Side chain by side chain: a minibinder for SCP2 sterol binding domain containing 1

The surface our binder covers is a mostly helical patch on SCP2 sterol binding domain containing 1, a protein from Boreoeutheria. Hydrophobic side chains lie here next to acidic ones, and a 68-residue minibinder lays two helices across them. Nothing here is measured in a lab: the structures are predicted, and each outcome is judged from a computed score for the interface.

Here is the target: MWKRTDHQPKIKAEDGPQVGQFKKLGSAQKPAMPHPLELPESQSFLVFEDISHHIKEAGAQMVKKVNAIFQLDITKDGKTILQRTIDLKNGSGDMYPGSARLPADTVFTIPEPVFMELVLGKINPQKAFLAGKFKVSGKVLLGQKLEKVFKDWAKC

And here is the starting binder: MSERDRRFYRDLFMRVYEAIGREFAEFLVYFMKRKFGLSDEEAEELRRAFEENAEAARRVMERILERQ

This is the structural model for those sequences.
């Protein structure tokens, strides 16, 4: 026989060290959120950080064109995983984490994959809204102004 | 690109790369390709560096940013 002392090779495995260490890097940003920055949220985080940087450079012009405060709640599985406010109404503009500190003109609740499609220009915001892909609260004038923000950012 | 902008992007991309690991590095390559107008060859080089290790990723990323 066979008796071979072959054991089964437990090969794959998912082994691998748990990726908890990488999560720790993400959590250093802000512990106030319900959970630390997760790997799937990193895409929208990257986009928002770049938008924030762009507003620091061009916000005064954007305030004149947009004149609105938007709150964006990015969701996954029905839970808000990232929340950002774009204030292009006051001062020279700002973007900051969390809900709006002054009354937002519009609050968008957008599943993260839909947000990525919108910001990458893969789907029209008005078409996505009419298809029920995201929720809007407040002034409904929104898709063109928010789209202008994303288009202005994408040029840089 | 200003030196401030170069530092901002280097710090941002490395933080994201280290947080997400290799599994999501393709989005970061796509983002950088779109942001900086990378050729297909440059994007592939960056992808390979991200899959190799963080030192290789940082080196290629810094070279890309220096050219902007």
């Amino acid at each position: 026989m066979w008796k071979r002392t072959d054991h089964q090779p437990k090969i794959k495995a998912e082994d691998g060290p748990q990726v908890g260490q990488f999560k720790k890097l993400g959590s250093a940003q802000k512990p106030a959120m319900p959970h630390p920055l997760e790997l799937p949220e990193s895409q929208s985080f990257l986009v928002f950080e770049d938008i924030s940087h762009h507003i620091k450079e061009a916000g005064a012009q954007m305030v004149k064109k947009v004149n609105a405060i938007f709150q964006l709640d990015i969701t996954k599985d029905g839970k808000t995983i990232l929340q950002r406010t774009i204030d292009l109404k006051n001062g020279s503009g700002d973007m900051y984490p969390g809900s709006a500190r002054l009354p937002a003109d519009t609050v968008f609740t957008i599943p993260e994959p839909v947000f990525m499609e919108l910001v990458l220009g893969k789907i029209n915001p008005q078409k996505a809204f009419l298809a029920g892909k995201f929720k809007v609260s407040g002034k409904v004038l929104l898709g063109q102004k928010l789209e202008k923000v994303f288009k202005d950012w994408a040029k840089c | 690109m200003s030196e401030r902008d170069r530092r901002f992007y280097r710090d941002l991309f490395m933080r994201v790369y280290e947080a997400i690991g290799r599994e999501f590095a393709e989005f970061l390559v796509y983002f950088m390709k779109r942001k900086f107008g990378l050729s297909d060859e440059e994007a592939e080089e960056l992808r390979r560096a991200f899959e190799e290790n963080a030192e290789a990723a940082r080196r290629v990323m810094e070279r890309i940013l220096e050219r902007q």

Along the binder's first helix, F8, Y9, L12, F13 and V16 cover the target's F45, L46, E49, D50 and H53. From the second helix, F27, Y30, F31, R34 and K35 share some of that surface and extend to the target's M116, L120, W153 and C156. Each design makes one substitution in the best sequence so far, which we call the parent, and is compared with it.

We begin with E18I, in the first helix, where the glutamate has no steady contact with the target. The design ranks far lower than the parent, and the prediction cannot place the binder with confidence. The contacts don't explain this, though isoleucine may suit the helix less well than glutamate.

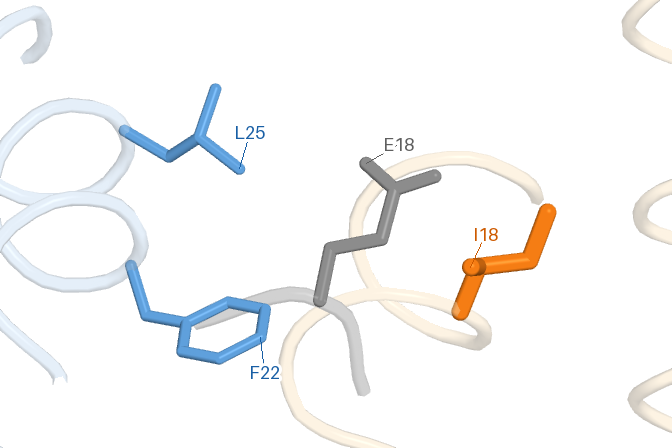
E18I is shown with the target's F22 and L25, with the old side chain gray, the new one orange and target residues blue. In every panel, a dashed line is a polar contact in that particular model; the discussion ignores those that don't recur across predictions.

Next comes I20G, in the loop between the binder's helices, where isoleucine rests against the target's L39. The modelled interaction gets much stronger. Glycine makes no steady contact of its own, but the binder shifts and its A19 now meets the target's P40. Removing the side chain, or freeing the backbone at the turn, may let the helices settle more comfortably. This design becomes the parent.

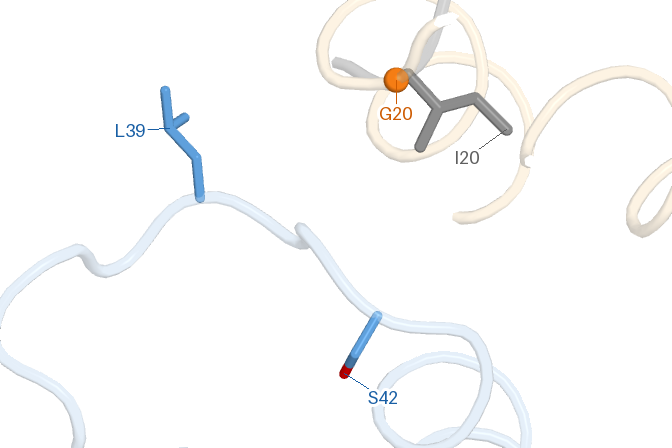
I20G is shown with the target's L39 and S42.

With G20 in place, consider K35H, in the second helix. The lysine forms a salt bridge with the target's D50 and a hydrogen bond to the backbone of its C156. Histidine comes out far behind in the prediction, with no reliable binding arrangement. Being shorter and mostly uncharged, it probably cannot keep both links.

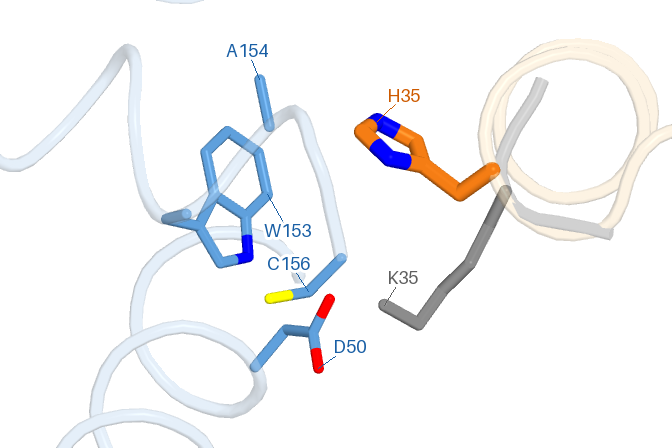
K35H appears with the target's D50, W153, A154 and C156.

L12K changes a first-helix leucine that lies against the target's L46 and E49. By the score, the design is greatly inferior, and the binder's position becomes uncertain. We might imagine lysine pairing with E49, but the likely cost is losing leucine's close hydrophobic fit against L46.

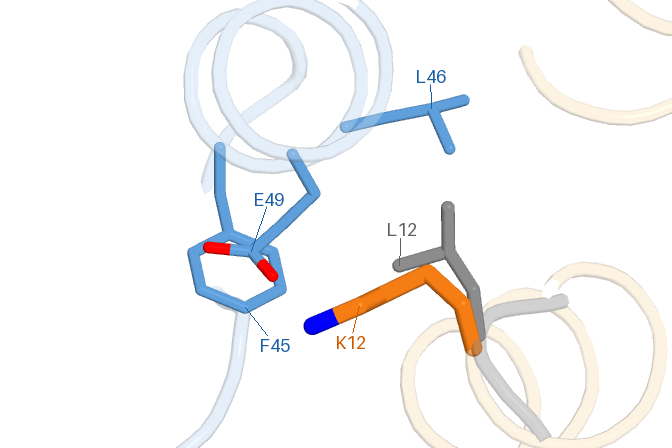
L12K appears with the target's F45, L46 and E49.

F27Y adds a hydroxyl to a second-helix ring that touches the target's Q43, L46 and M116. This design ranks lower. Tyrosine reaches the same residues, although the binder moves. Perhaps the hydroxyl is awkward to accommodate in this largely nonpolar spot.

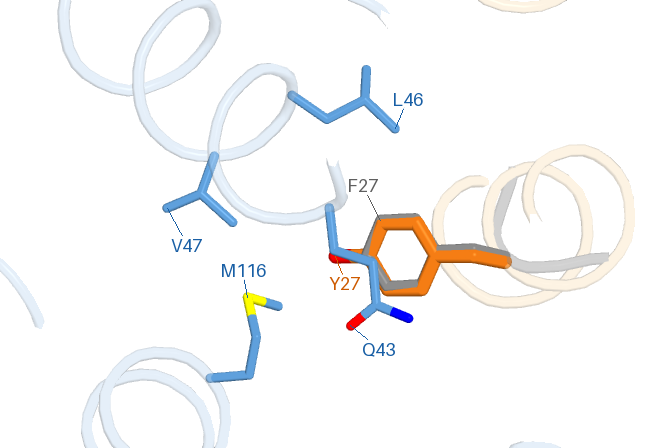
F27Y is drawn among the target's Q43, L46, V47 and M116.

F27L trades that same ring, with its contacts to the target's Q43, L46 and M116, for a smaller aliphatic group. The modelled interaction gets much weaker. In a shifted pose, leucine retains Q43 and L46 but loses M116. Hydrophobic character alone seems insufficient without the reach and flat shape of phenylalanine.

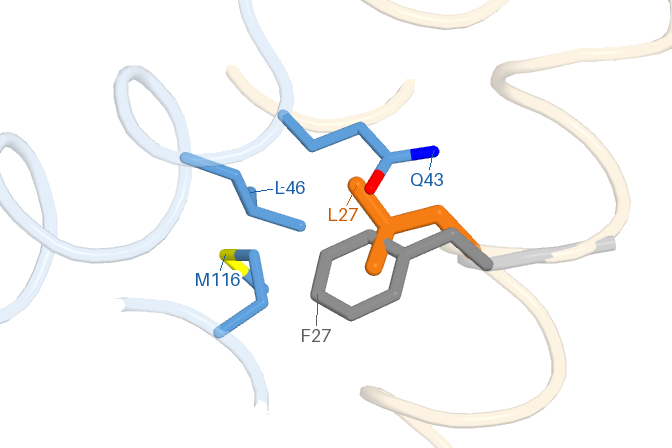
F27L is drawn with the target's Q43, L46 and M116.

Now take K35V, replacing the lysine that links the target's D50 and C156. The design ranks far below the parent, and no dependable complex emerges. Valine is short and nonpolar, so its side chain can supply neither a salt bridge nor a hydrogen bond, which plausibly accounts for the drop.

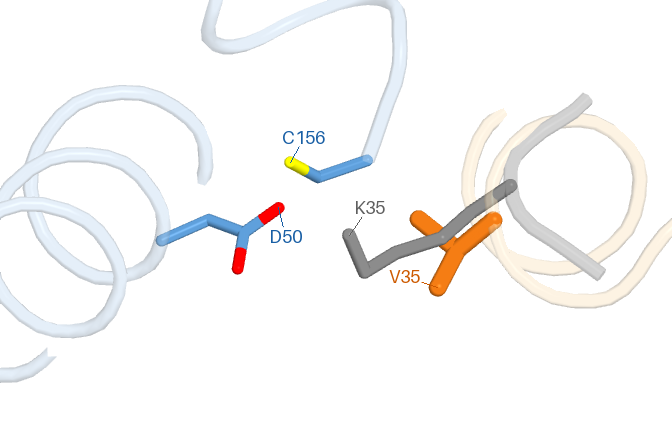
K35V is shown with the target's D50 and C156.

Over on the first helix, Y9N replaces a tyrosine that hydrogen bonds to the target's D50 while lying against both D50 and H53. The prediction puts this design far behind and leaves its placement in doubt. Asparagine can form hydrogen bonds too, but it presumably lacks the length and broad ring that let tyrosine do both jobs.

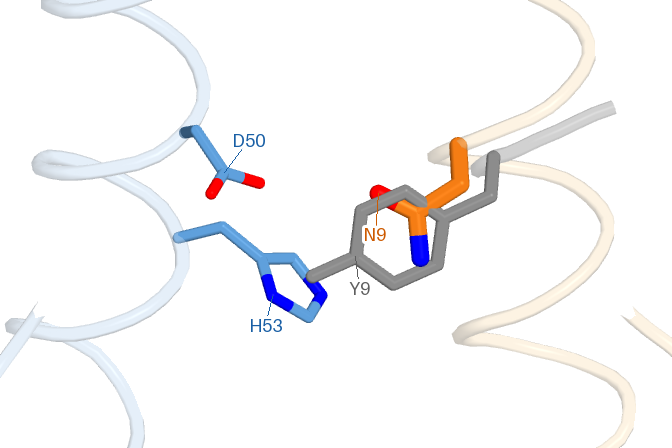
Y9N is shown with the target's D50 and H53.

L12I swaps the leucine against the target's L46 and E49 for its isomer. It ranks far lower, and the binder has no trustworthy pose. Size and hydrophobicity hardly change, so shape is our suspect. Isoleucine branches right beside the backbone, which may spoil the fit and is less favorable in a helix.

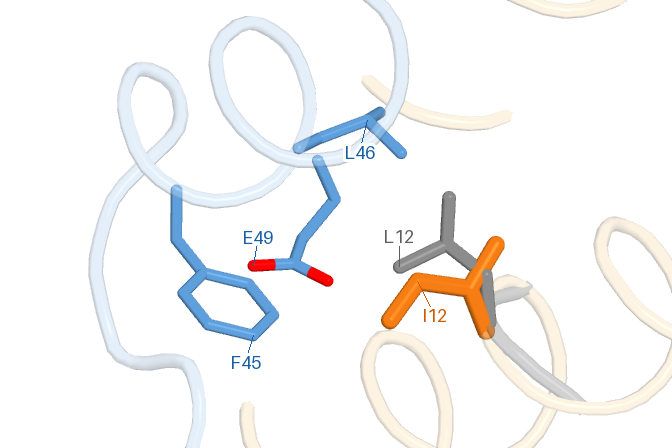
L12I is seen with the target's F45, L46 and E49.

K35Y puts an aromatic ring in place of the lysine bonded to the target's D50 and C156. The result is much inferior by the score, and we cannot say where the binder sits. Tyrosine offers length and a hydrogen bond donor, but those apparently do not replace a flexible chain with a positive tip.

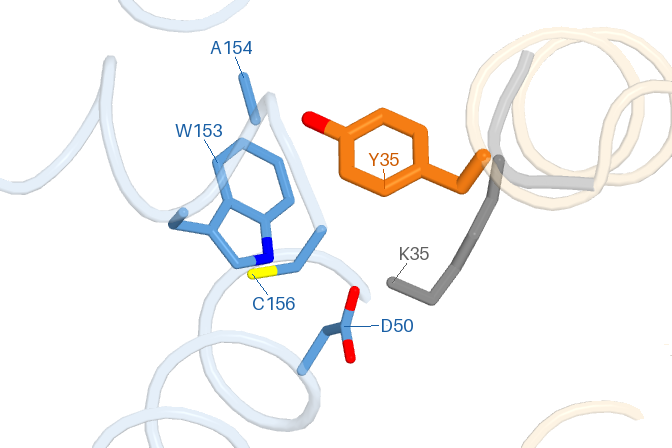
K35Y is seen with the target's D50, W153, A154 and C156.

F13W enlarges a first-helix ring that touches the target's L46. The modelled interaction weakens sharply, with no convincing placement of the binder. One reading is that the space beside L46 accommodates phenylalanine and little more.

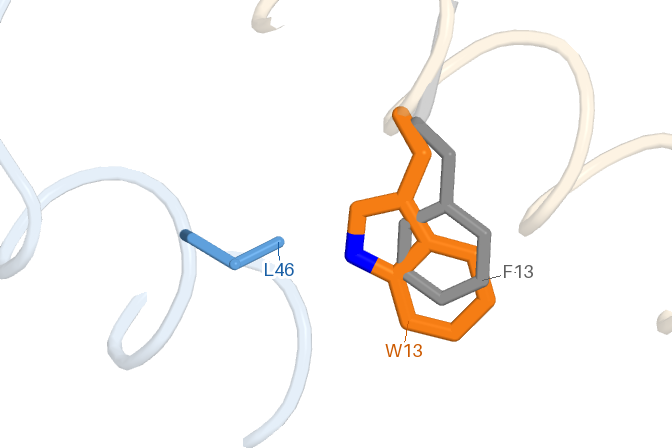
F13W is drawn with the target's L46.

K35E reverses the charge of the lysine that pairs with the target's D50 and reaches the backbone of C156. This design comes out far behind, and the predicted complex is unreliable. Glutamate would probably repel D50. Together with histidine, valine and tyrosine, it suggests that this position needs a positive charge on a long side chain.

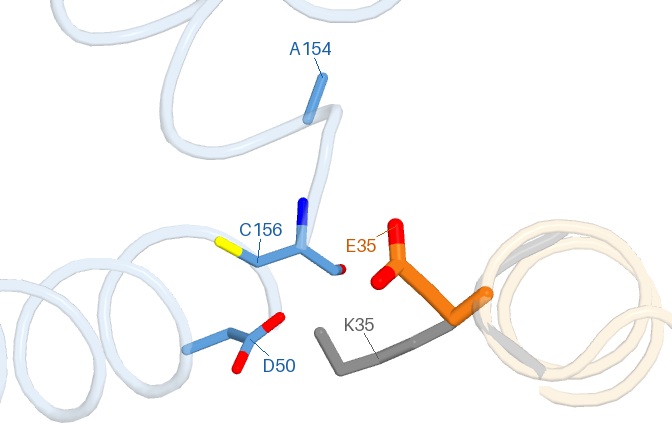
K35E is drawn with the target's D50, A154 and C156.

L28V shortens a second-helix leucine that only grazes the target's L46. The design ranks lower. The binder shifts, and valine's contact with L46 is similarly marginal, so the contacts offer little explanation. Valine may support the helix, or the packing between the binder's helices, less well.

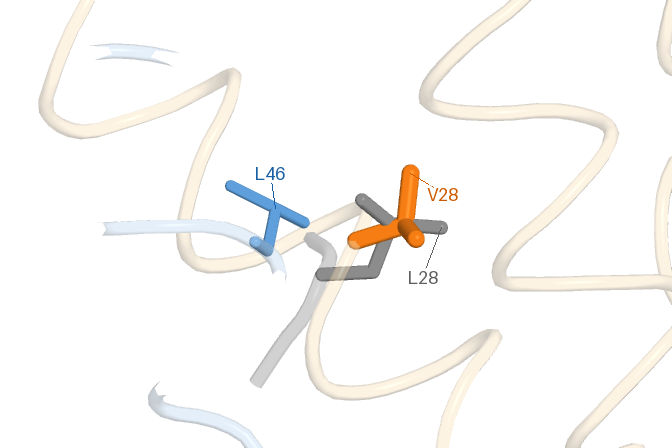
L28V appears with the target's L46.

F13Y adds a hydroxyl to the first-helix phenylalanine beside the target's L46. By the score it is far inferior to the parent. Yet tyrosine keeps L46 and gains contact with the target's D50, including a hydrogen bond. As the pose changes, the binder's D5 meets the target's E57, its Y30 meets the target's K122, and its R34 bonds to the target's backbone at L120. Meanwhile, the binder's A19 leaves the target's P40, and K35 loses its bond to the target's C156. The extra hydroxyl seems to force a poorer overall fit, so a new hydrogen bond has to be weighed against what moves to allow it.

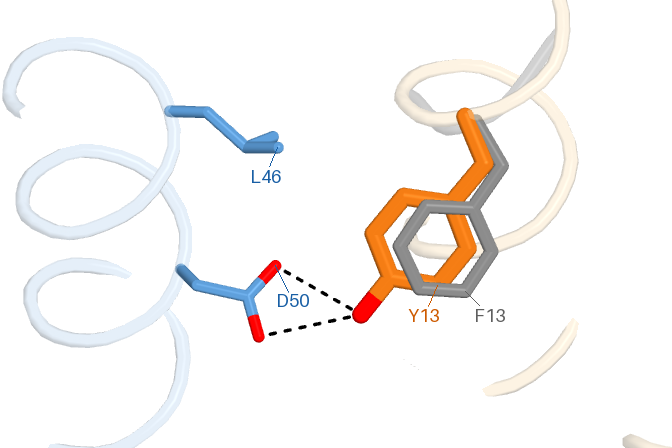
F13Y appears with the target's L46 and D50.

F8E replaces the first-helix ring that leans on the target's H53. The modelled interaction gets far weaker, and the binder cannot be positioned reliably. The substitution removes an aromatic partner for the histidine and brings negative charge near the target's E49; either could contribute.

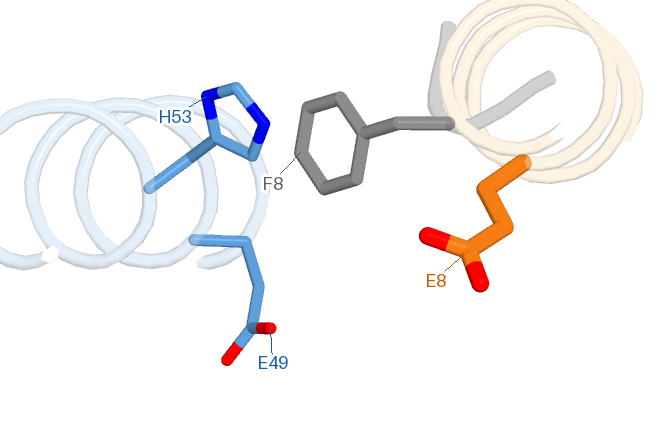
F8E is shown with the target's E49 and H53.

F24A trims a ring early in the second helix to a methyl group. This phenylalanine touches the target's L39 in the starting design, but in the parent it lies against E41 and S42. The design comes out ahead in the prediction. The binder moves, and alanine only brushes E41. As with I20G, less bulk beside this stretch of the target may let the rest of the interface seat better. The new parent carries both substitutions.

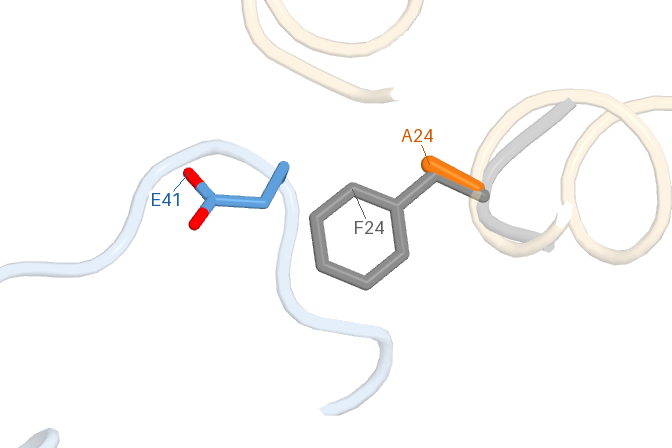
F24A is shown with the target's E41.

On that parent, Y30E changes a second-helix tyrosine that rests on the target's L120. It ranks lower. The pose shifts, and glutamate finds no lasting partner on the target. A charged side chain is probably a poor substitute for a ring covering a leucine.

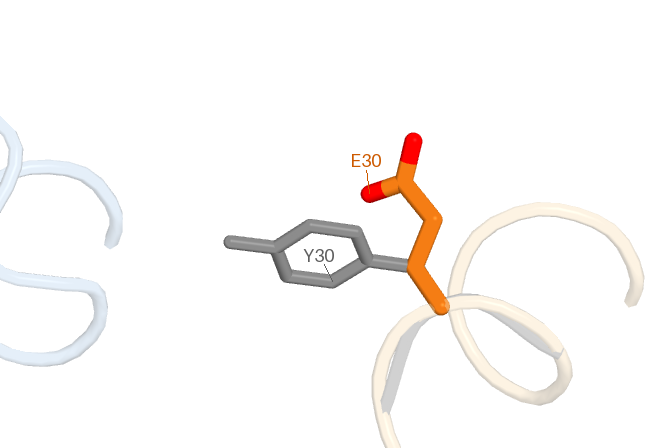
The binder's Y30E substitution is shown in close-up.

F31Y adds a hydroxyl to the neighboring ring, which sits against the target's L46, D50 and W153. The design ranks about level with the parent. With some movement of the binder, tyrosine keeps L46 and W153 and hydrogen bonds to D50. That bond may only repay the cost of taking the hydroxyl out of water. The parent keeps F31.

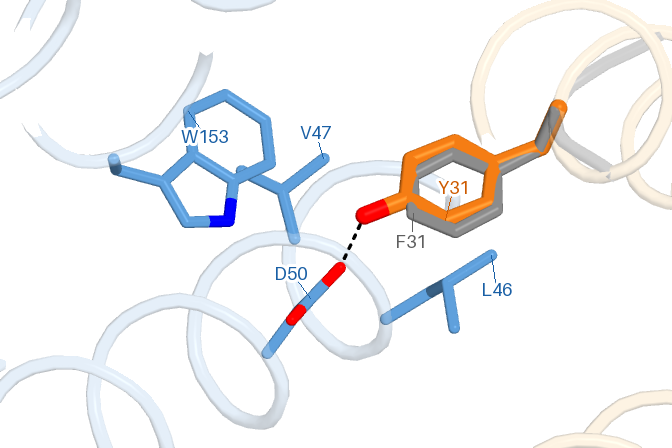
F31Y is drawn among the target's L46, V47, D50 and W153.

We return to F27L, now with A24 present and the phenylalanine still touching the target's Q43, L46 and M116. The modelled interaction again gets much weaker. Leucine misses M116 and lies against the target's E41, S42, Q43 and L46. In the shifted pose, the binder's V16, L28 and F31 gain the target's P40, L46 and V47, respectively, while its F13, Y30 and F31 lose L46, L120 and W153. The ring at position 27 seems to help hold the second helix over the target's M116, L120 and W153.

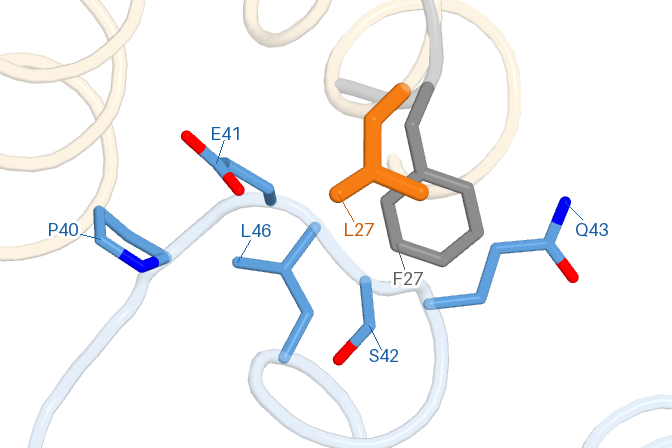
F27L is drawn with the target's P40, E41, S42, Q43 and L46.

The best design overall therefore carries I20G and F24A. It ranks far higher than the start, and its interface is predicted with confidence.

Its sequence is: MSERDRRFYRDLFMRVYEAGGREAAEFLVYFMKRKFGLSDEEAEELRRAFEENAEAARRVMERILERQ

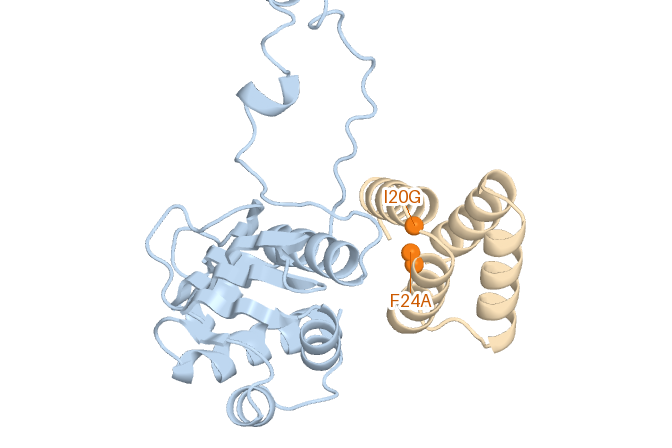
The whole final complex has the target in pale blue and the binder in pale orange, with orange spheres for the side chains that differ from the start.

So what does this target want from a binder? The predictions favor a closely fitted hydrophobic cluster around the target's L46, made from the binder's L12, F13, V16, F27 and F31. Shape matters here: leucine is preferred at 12 and phenylalanine at 13 and 27, even over close relatives, while 31 accepts phenylalanine or tyrosine.

Beside that cluster, they favor polar partners for the target's D50, namely the hydroxyl of the binder's Y9 and the positive charge of its K35, which also reaches the target's backbone at C156. They favor rings at binder positions 8 and 30, covering the target's H53 and L120, and small residues at 20 and 24, near the target's stretch from L39 to S42.

The predictions argue against glutamate at binder positions 8, 30 and 35, lysine at 12, and extra bulk at 13. They also favor keeping the binder's E18 and L28 over the beta-branched replacements tried, a reminder that a residue with little or no target contact is not necessarily free to change.